# Reshaping a nanobody against the ParE protein

The surface this nanobody covers is largely helical, with aromatic and small aliphatic side chains flanked by acidic ones. It belongs to the plasmid stabilization system protein ParE from Pedobacter.

Target sequence: MELSVSFSEEAYETLFAIGVFLEDSWGYEYANKFINSVYQKIDLVAIQPFIYEPISLDNNVRKGVISKFTSFYYQVYEKEIRILFFFDNRQEPLIT

Starting nanobody: DVQLVESGGGLVQPGGSLRLSCAASGFTISSYVMGWFRQAPGKEREFIGAISKSGHFTYYAISERGRFTISRDNSKNTLYLQMNSLRPEDTAVYYCAAIRYRYGRVGSESAVAYWGQGTLVTVSS

Here is the predicted structure of the unmutated complex.
């Protein structure tokens, strides 16, 4: 059974931030391949929502993997998955 | 002289559409994340959304409910805001902004390098 997908506001903002970072660092083609990988993985999770184990004893949140550097976090509901946010470990804020 | 000039504002009926333009001079927008803000009478200025340097990534604040679309044409040095299904509460002065975006929050006014002069949009029957 394929579940519907919703994004939190933080998911939209973090995906934007990662996309901009990748485009600035390695150009559009690289960033575009990344975004395609994100949606391919989300499609997989919508079909197999339990493919990733929960990250805590509470079993509320699961961590999916986009790449060696990028993860996404999601929750499973009866008829949907909710993408909470994305995280890329290469991206650091600059403090001036 | 660095300048951002918005145009396309005016009076529109509820349910109508309007396209705003923002023309830059004195610099190229291709080097900036570009954004739109608005300020309704008596309110603080609020972030609408932003678009990456290439135009391929967009982010919209909660005020965007599928009604607003940001685009850019770097060859014309121009930013656009397409607004559909307009409501009286969309009445505001709309500002374009060139943003020195860093990792994290894109809607902070402290990151804005250049502000436009603003264009008034009035949604009224």
């Amino acid at each position: 059974m394929e579940l519907s997908v919703s994004f939190s506001e933080e998911a939209y903002e973090t995906l934007f931030a990662i996309g901009v970072f990748l485009e600035d660092s390695w150009g559009y083609e690289y960033a575009n391949k990344f975004i395609n990988s994100v949606y391919q993985k989300i499609d997989l999770v919508a079909i197999q929502p339990f493919i990733y184990e929960p990250i805590s004893l509470d079993n509320n949140v699961r961590k999916g993997v986009i790449s060696k550097f990028t993860s996404f976090y999601y929750q499973v509901y009866e008829k949907e998955i909710r993408i909470l946010f994305f995280f890329d470990n290469r991206q650091e804020p600059l403090i001036t | 002289d660095v300048q951002l000039v918005e145009s396309g504002g005016g009076l529109v009926q509820p349910g109508g559409s309007l396209r705003l333009s923002c023309a830059a001079s004195g610099f190229t927008i291709s080097s900036y994340v570009m954004g739109w803000f608005r300020q309704a009478p008596g309110k603080e200025r609020e972030f609408i959304g932003a678009i990456s340097k290439s135009g391929h990534f967009t982010y919209y604040a909660i005020s965007e409910r599928g009604r607003f679309t940001i685009s850019r044409d770097n060859s014309k040095n121009t930013l656009y805001l397409q607004m559909n299904s307009l409501r009286p509460e969309d009445t505001a002065v709309y500002y374009c902004a060139a943003i020195r975006y860093r990792y994290g929050r894109v809607g902070s006014e402290s990151a804005v390098a250049y502000w436009g002069q603003g264009t008034l949009v009035t949604v009224s029957s």

All structures and binding effects described here are computed, and none has been measured. Residues are numbered sequentially along each chain, not by an antibody convention. Each candidate changes the binder and is compared with the parent sequence, the best design so far. Its changes carry forward only if it becomes the new parent.

## 1. A50F/Y103H

What happens when A50F/Y103H enlarges a residue in the binder's CDR2 loop and swaps a ring in CDR3?

Predicted binding is reduced. In the parent sequence, Ala50 only grazes target Phe16, while Tyr103 rests against target Gln91 and Glu92. The candidate cannot be placed reliably on the target. Phenylalanine may crowd position 50, but the two effects cannot be separated.

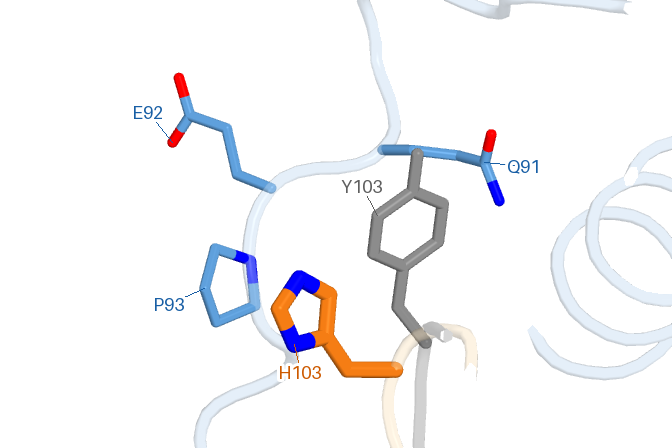
Y103H near target Gln91, Glu92 and Pro93, with the old side chain gray, the new one orange and target residues blue. Each close-up shows one of several predicted models, with close polar atoms joined by dashes; the text follows the consensus of the predictions, so the two can differ.

## 2. V33L/F57T

How does the binder fare with V33L/F57T, in CDR1 and CDR2?

The pair is expected to hurt. Val33 lightly touches target Phe16 and Val20, whereas Phe57 spreads across target Phe16, Gly19, Glu23, Ala31 and Ile35. No dependable complex emerges for the candidate. Small, polar threonine probably covers this mostly nonpolar patch poorly, though Leu33 may contribute.

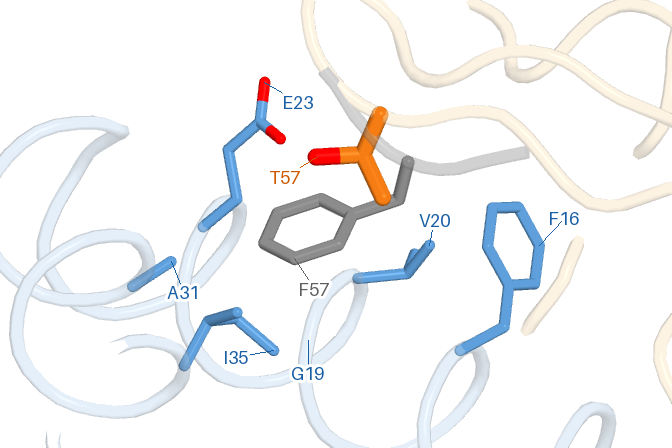
F57T beside target Phe16, Gly19, Val20, Glu23, Ala31 and Ile35.

## 3. T58K/Y101S

What follows when T58K/Y101S adds a charge to CDR2 and removes a ring from CDR3?

Predicted binding is essentially unchanged, and the parent sequence stays. Lys58, like threonine, only skims target Phe16. Ser101 gives up tyrosine's contacts with target Phe16, Ala17 and Val20. Gains elsewhere may compensate: binder Val33 and Ala50 settle against target Phe16, and binder His56 hydrogen-bonds to target Glu23.

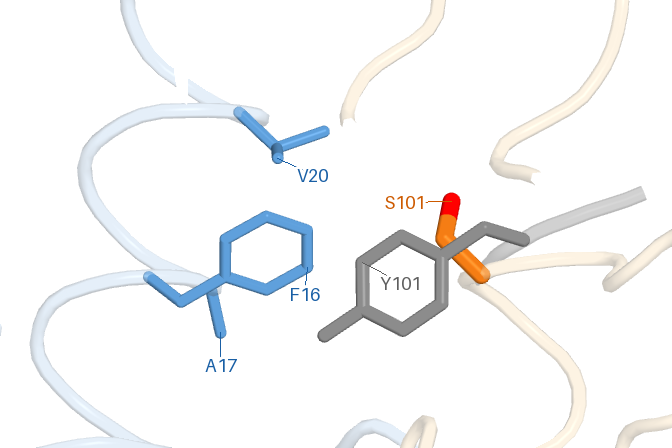
Y101S with target Phe16, Ala17 and Val20.

## 4. S52R

What does S52R, a long cationic side chain in CDR2, do?

It is predicted to diminish binding sharply. Ser52 sits just within reach of target Phe16, Val20 and Glu23, and with arginine the binder's placement becomes uncertain. Despite the nearby acid, the likely problem is too little room.

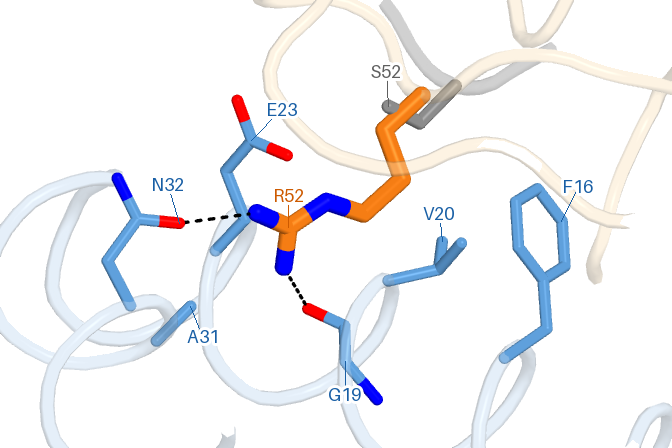
S52R among target residues including Phe16, Gly19, Val20 and Glu23.

## 5. I51T/F57D

How does a more polar CDR2, through I51T/F57D, compare?

Predicted binding is greatly reduced. Ile51 hardly meets target Phe16, but Phe57 covers that residue and the patch beside it. The candidate has no reliable bound arrangement. Aspartate would put a charge on nonpolar surface near target Glu23, a plausible penalty, although Thr51 could also unsettle the loop.

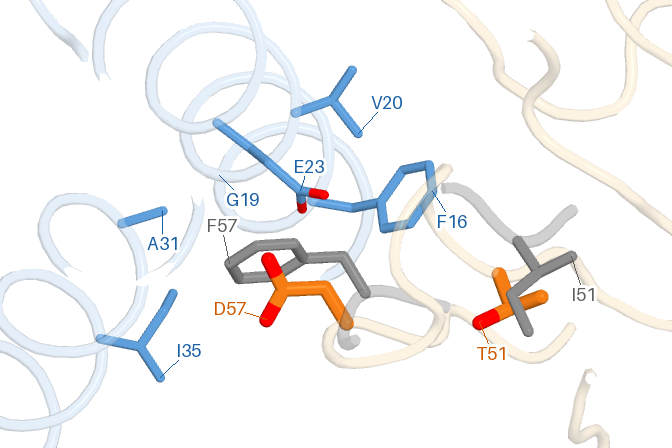
I51T/F57D with target Phe16, Gly19, Val20, Glu23, Ala31 and Ile35.

## 6. S54D

What is the effect of S54D in CDR2?

This change is expected to hurt. Ser54 hydrogen-bonds to target Glu23. Aspartate lies against that residue and makes a backbone hydrogen bond to it, and binder His56 adds another bond. However, two negative charges now sit close together, and their repulsion probably outweighs those contacts.

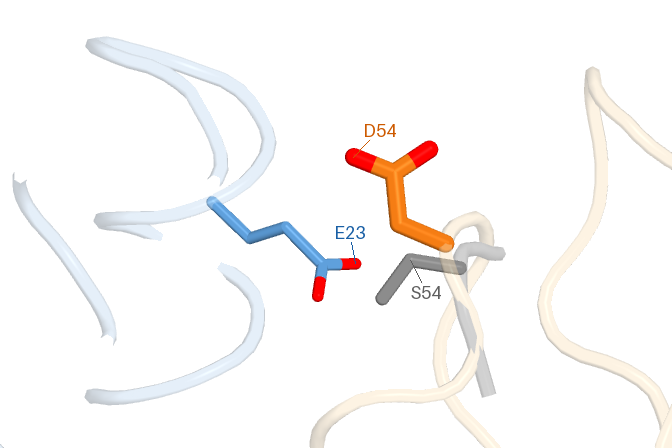
S54D next to target Glu23.

## 7. I51W/Y103I

Where does I51W/Y103I, spanning CDR2 and CDR3, leave the design?

A large drop in binding is predicted. The parent's Ile51 brushes target Phe16, and its Tyr103 leans on target Gln91 and Glu92. The candidate's contacts are too uncertain to read. Bulky tryptophan might distort CDR2, but neither change is tested alone.

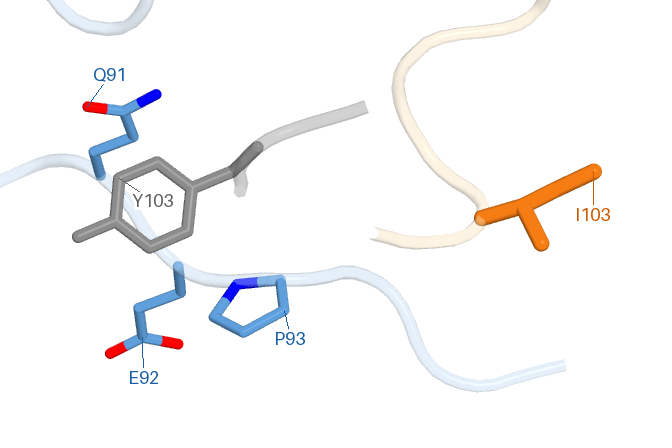
Y103I, laid onto the earlier design's pose, near target Gln91, Glu92 and Pro93.

## 8. K53R/F57L

What comes of K53R/F57L, two changes within CDR2?

The pair is predicted to boost binding, and this candidate becomes the parent sequence. Arg53 keeps lysine's packing and salt bridge with target Asp24. Leu57 retains target Phe16 and Gly19 and gains Val20, while giving up Glu23, Ala31 and Ile35. Branched leucine may fit the helix more snugly, though this comparison cannot divide the credit.

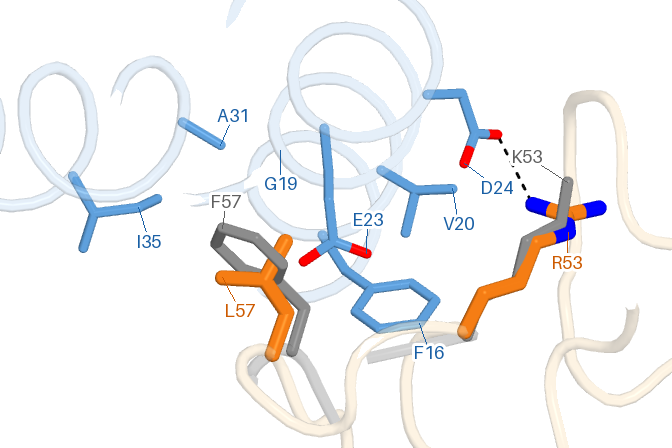
K53R/F57L with target residues including Phe16, Gly19, Val20 and Asp24.

## 9. R53A

What happens when R53A trims that arginine to a methyl group?

Predicted binding is reduced. The salt bridge to target Asp24 disappears, and alanine only grazes target Glu23. Binder Ser54 and Leu57 also lose some packing, while binder Val33 and Ala50 gain some. The missing charge pair is the simplest explanation.

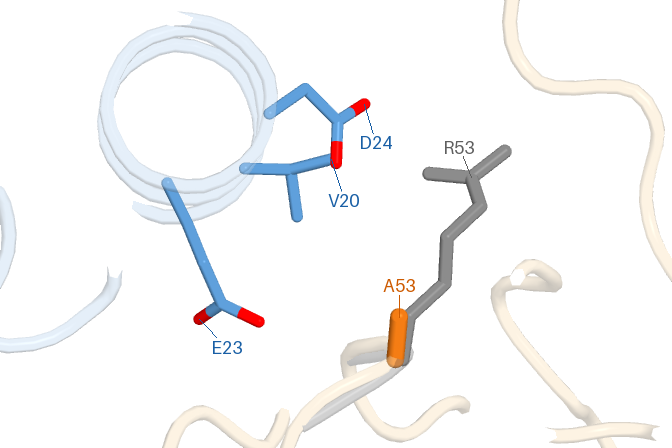
R53A beside target Val20, Glu23 and Asp24.

## 10. L57S

How does the interface respond to L57S in CDR2?

The change is expected to hurt badly. Leucine covers target Phe16, Gly19 and Val20, whereas serine reaches only Phe16. This single change suggests that position 57 needs nonpolar bulk, in agreement with the threonine and aspartate candidates.

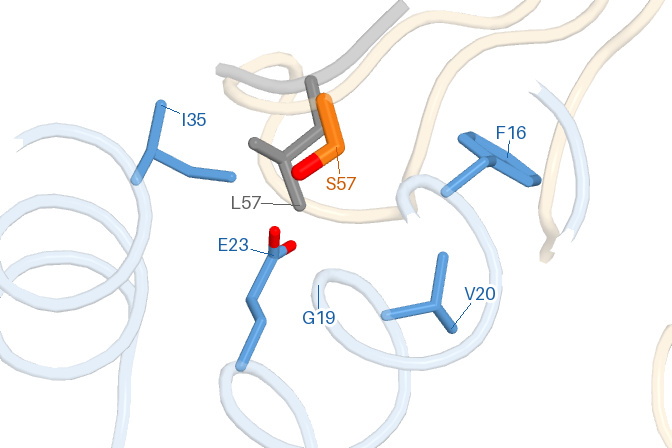
L57S against target Phe16, Gly19, Val20, Glu23 and Ile35.

## 11. S54R/Y103L

What results from S54R/Y103L, in CDR2 and CDR3?

Predicted binding falls steeply. In the parent sequence, Ser54 touches and hydrogen-bonds to target Glu23, and Tyr103 lies on target Glu92 and Leu94. Arginine might seem a natural partner for glutamate, but no trustworthy complex is obtained, so contacts cannot show which change is responsible.

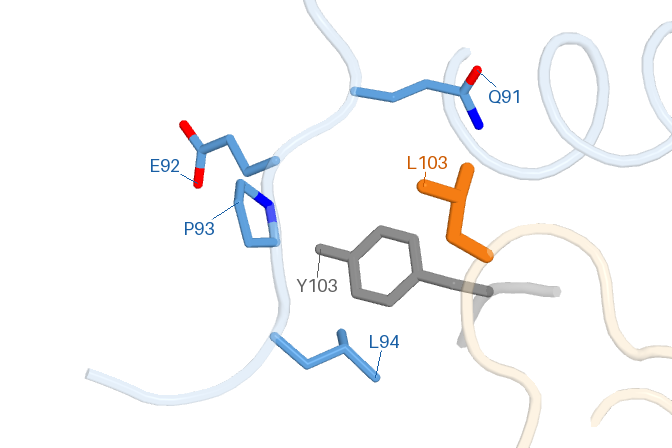
Y103L near target Gln91, Glu92, Pro93 and Leu94.

## 12. Y59N/Y103G

What if Y59N/Y103G removes one tyrosine each from CDR2 and CDR3?

Predicted binding is improved, and both changes carry forward. Tyr59 hydrogen-bonds to target Glu9 and contacts Glu9, Tyr12, Glu13 and Phe16. Asparagine keeps Phe16 and bonds to Glu13 instead. Gly103 leaves target Glu92 and Leu94 and scarcely reaches Ala17. The binder's framework Ile62 gains target Tyr12, while Ser54 loses packing against target Glu23. Smaller residues may let the binder seat better, but neither change is isolated.

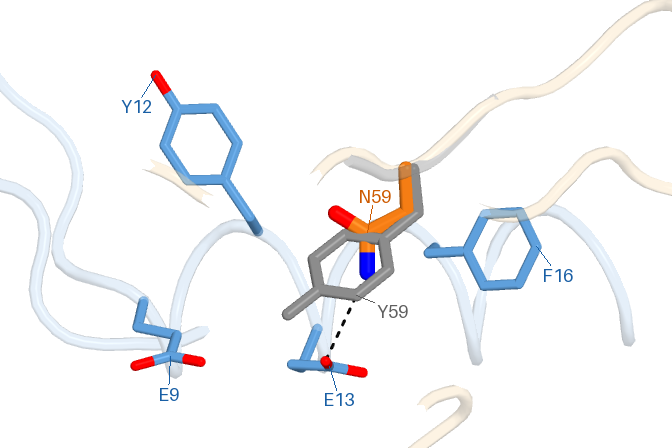
Y59N with target Glu9, Tyr12, Glu13 and Phe16.

## 13. R53K

What does restoring the CDR2 lysine with R53K do?

It is predicted to diminish binding. Both residues form a salt bridge with target Asp24, so the contacts do not explain the difference. Arginine's broad guanidinium group may offer the carboxylate better hydrogen-bond geometry.

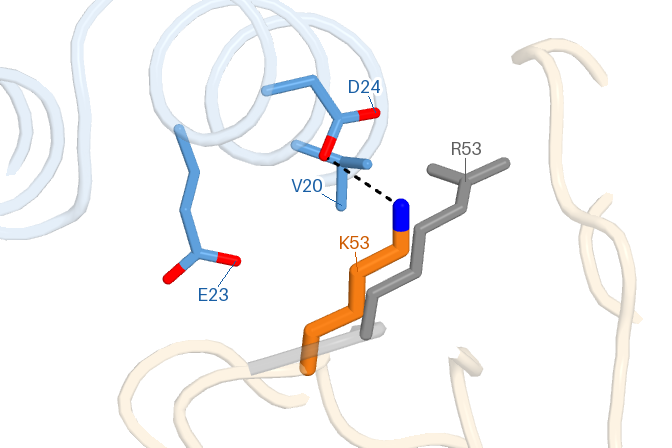
R53K beside target Val20, Glu23 and Asp24.

## 14. L57F

And what of L57F, which restores the CDR2 phenylalanine?

This reversal is expected to hurt. The ring reaches target Ala31 and Ile35 but loses leucine's contact with target Val20, and binder Ser52 loses a hydrogen bond to target Glu23. A close local fit seems to matter more than a wide reach.

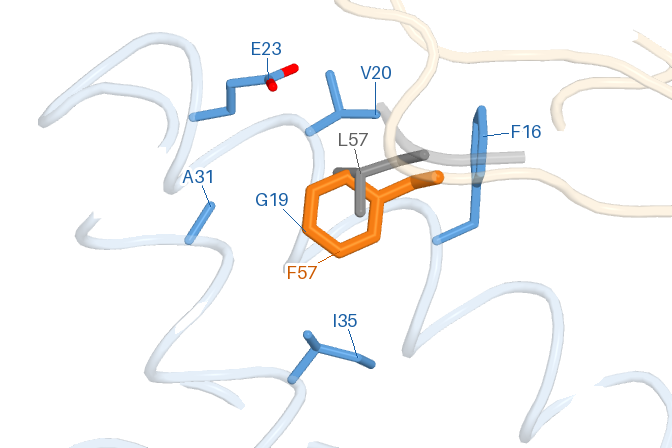
L57F among target Phe16, Gly19, Val20, Glu23, Ala31 and Ile35.

## 15. G107S

How does G107S, which adds a small polar side chain to CDR3, fare?

It is expected to help, and it joins the parent sequence. Glycine makes only glancing contact with target Glu13, while serine forms both backbone and side-chain hydrogen bonds to it. Nearby, binder Arg105 gains a salt bridge with target Glu10 and packs against Glu13. The hydroxyl plausibly anchors the loop along this acidic stretch.

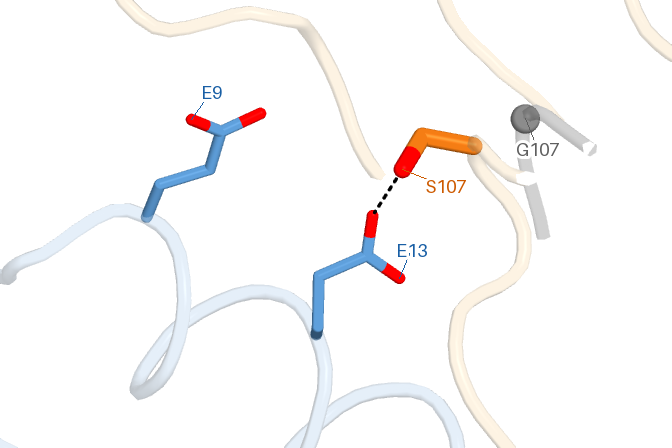
G107S with target Glu9 and Glu13.

## 16. S52Q

What happens with S52Q, a longer neutral side chain in CDR2?

Predicted binding is severely reduced. Glutamine presses on target Phe16, Gly19 and Val20, where serine makes little contact. Binder Leu57 meanwhile loses target Gly19, Val20 and Glu23 and meets Leu15, and binder His56 reaches target Asn32. Glutamine appears to gain its contacts by displacing leucine.

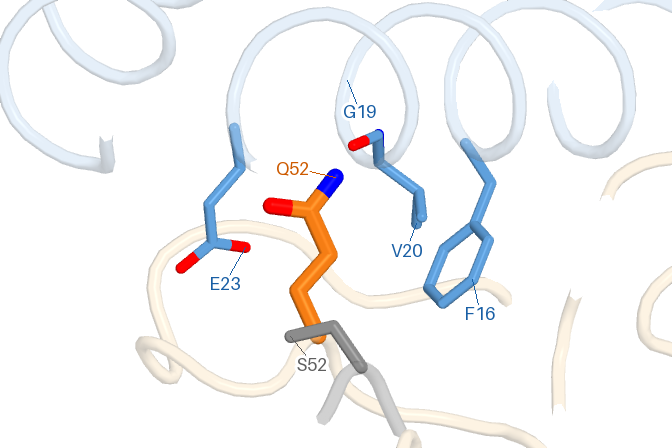
S52Q facing target Phe16, Gly19, Val20 and Glu23.

## 17. H56F/S107Q

How does H56F/S107Q, in CDR2 and CDR3, compare?

The pair is predicted to diminish binding. Phe56 keeps histidine's contact with target Tyr28 and adds Glu23, Ala31, Asn32 and Ile35, while binder Leu57 trades target Glu23 for Ile35. Gln107 bonds to target Glu9, abandoning serine's bonds to Glu13. That loss may outweigh the added packing, though either change could be at fault.

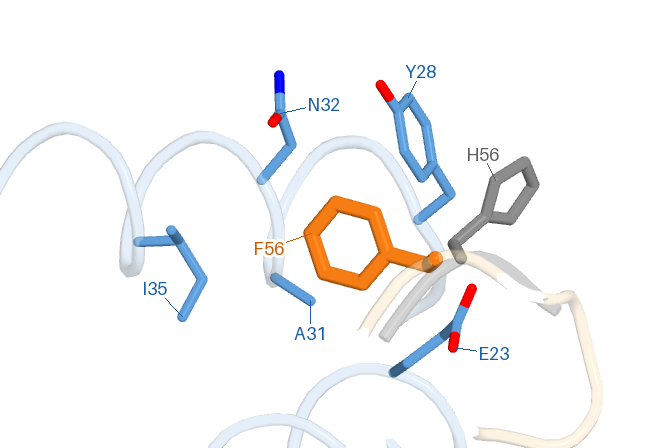
H56F near target Glu23, Tyr28, Ala31, Asn32 and Ile35.

## 18. S52L/H56T

What is the effect of S52L/H56T, both in CDR2?

Together they are expected to hurt greatly. Leu52 occupies target Phe16, Gly19, Val20 and Glu23, and binder Leu57 loses all of these but Phe16. Position 56 moves from target Tyr28 to Asn32. A new salt bridge from binder Arg53 to target Glu23 does not rescue the candidate. The resemblance to S52Q suggests crowding, although Thr56 may add to the cost.

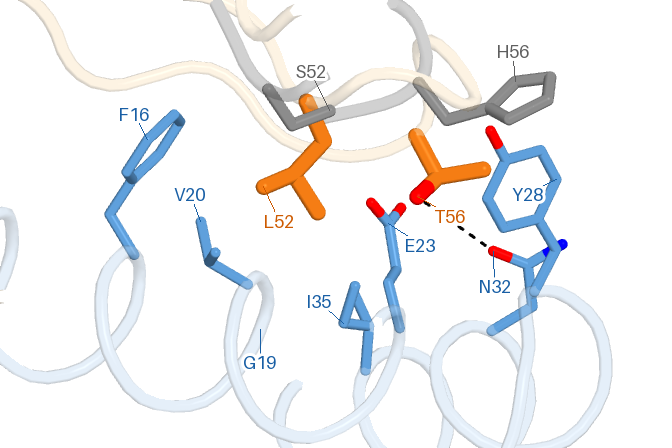
S52L/H56T with target residues including Phe16, Val20, Glu23, Tyr28 and Asn32.

## 19. N59Y/Y101L

What follows when N59Y/Y101L returns a tyrosine to CDR2 and takes one from CDR3?

Predicted binding is reduced. Asn59 lies against target Tyr12 and Phe16, and tyrosine adds Glu9 and Glu13, hydrogen-bonding to Glu9. Leu101 merely brushes target Val20, where Tyr101 covers Phe16, Ala17 and Val20. Binder Arg105 also loses salt bridges with target Glu9 and Glu10. Since an earlier candidate tolerates losing Tyr101, those bridges may matter here, but the cause is unresolved.

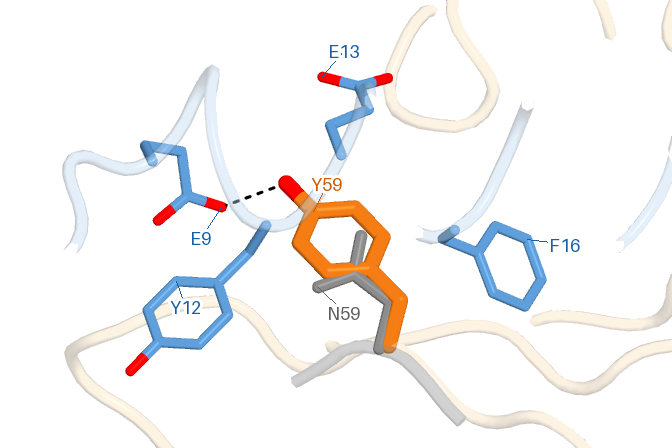
N59Y beside target Glu9, Tyr12, Glu13 and Phe16.

## What this target wants from a binder

The best design carries K53R/F57L/Y59N/Y103G/G107S. It is predicted to bind far better than the starting nanobody, and its interface is modelled with confidence.

Final sequence: DVQLVESGGGLVQPGGSLRLSCAASGFTISSYVMGWFRQAPGKEREFIGAISRSGHLTNYAISERGRFTISRDNSKNTLYLQMNSLRPEDTAVYYCAAIRYRGGRVSSESAVAYWGQGTLVTVSS

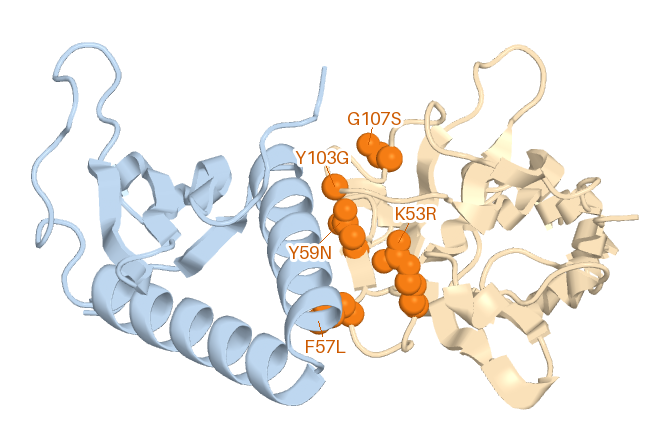
The whole final complex, with the target pale blue, the binder pale orange and side chains that differ from the start as orange spheres.

The predictions favor nonpolar cover over target Phe16, Gly19 and Val20. At binder position 57, leucine does this better than phenylalanine and much better than serine. Binder Val33, Tyr101 and Val106 also gather around target Phe16, while His56 meets target Tyr28, and framework Ile62 and Arg65 meet target Tyr12.

On the acidic flanks, they favor well-placed positive charges and hydrogen-bond donors: Arg53 for target Asp24, Ser54 for target Glu23, Ser107 for target Glu13, and Arg105 for target Glu9 and Glu10. Asn59 and Gly103 are favored as a pair.

They disfavor larger residues at binder position 52, small polar ones at 57, and an acid at 54 beside target Glu23. Extra contacts do not by themselves improve predicted binding, especially when they push Leu57 off its patch.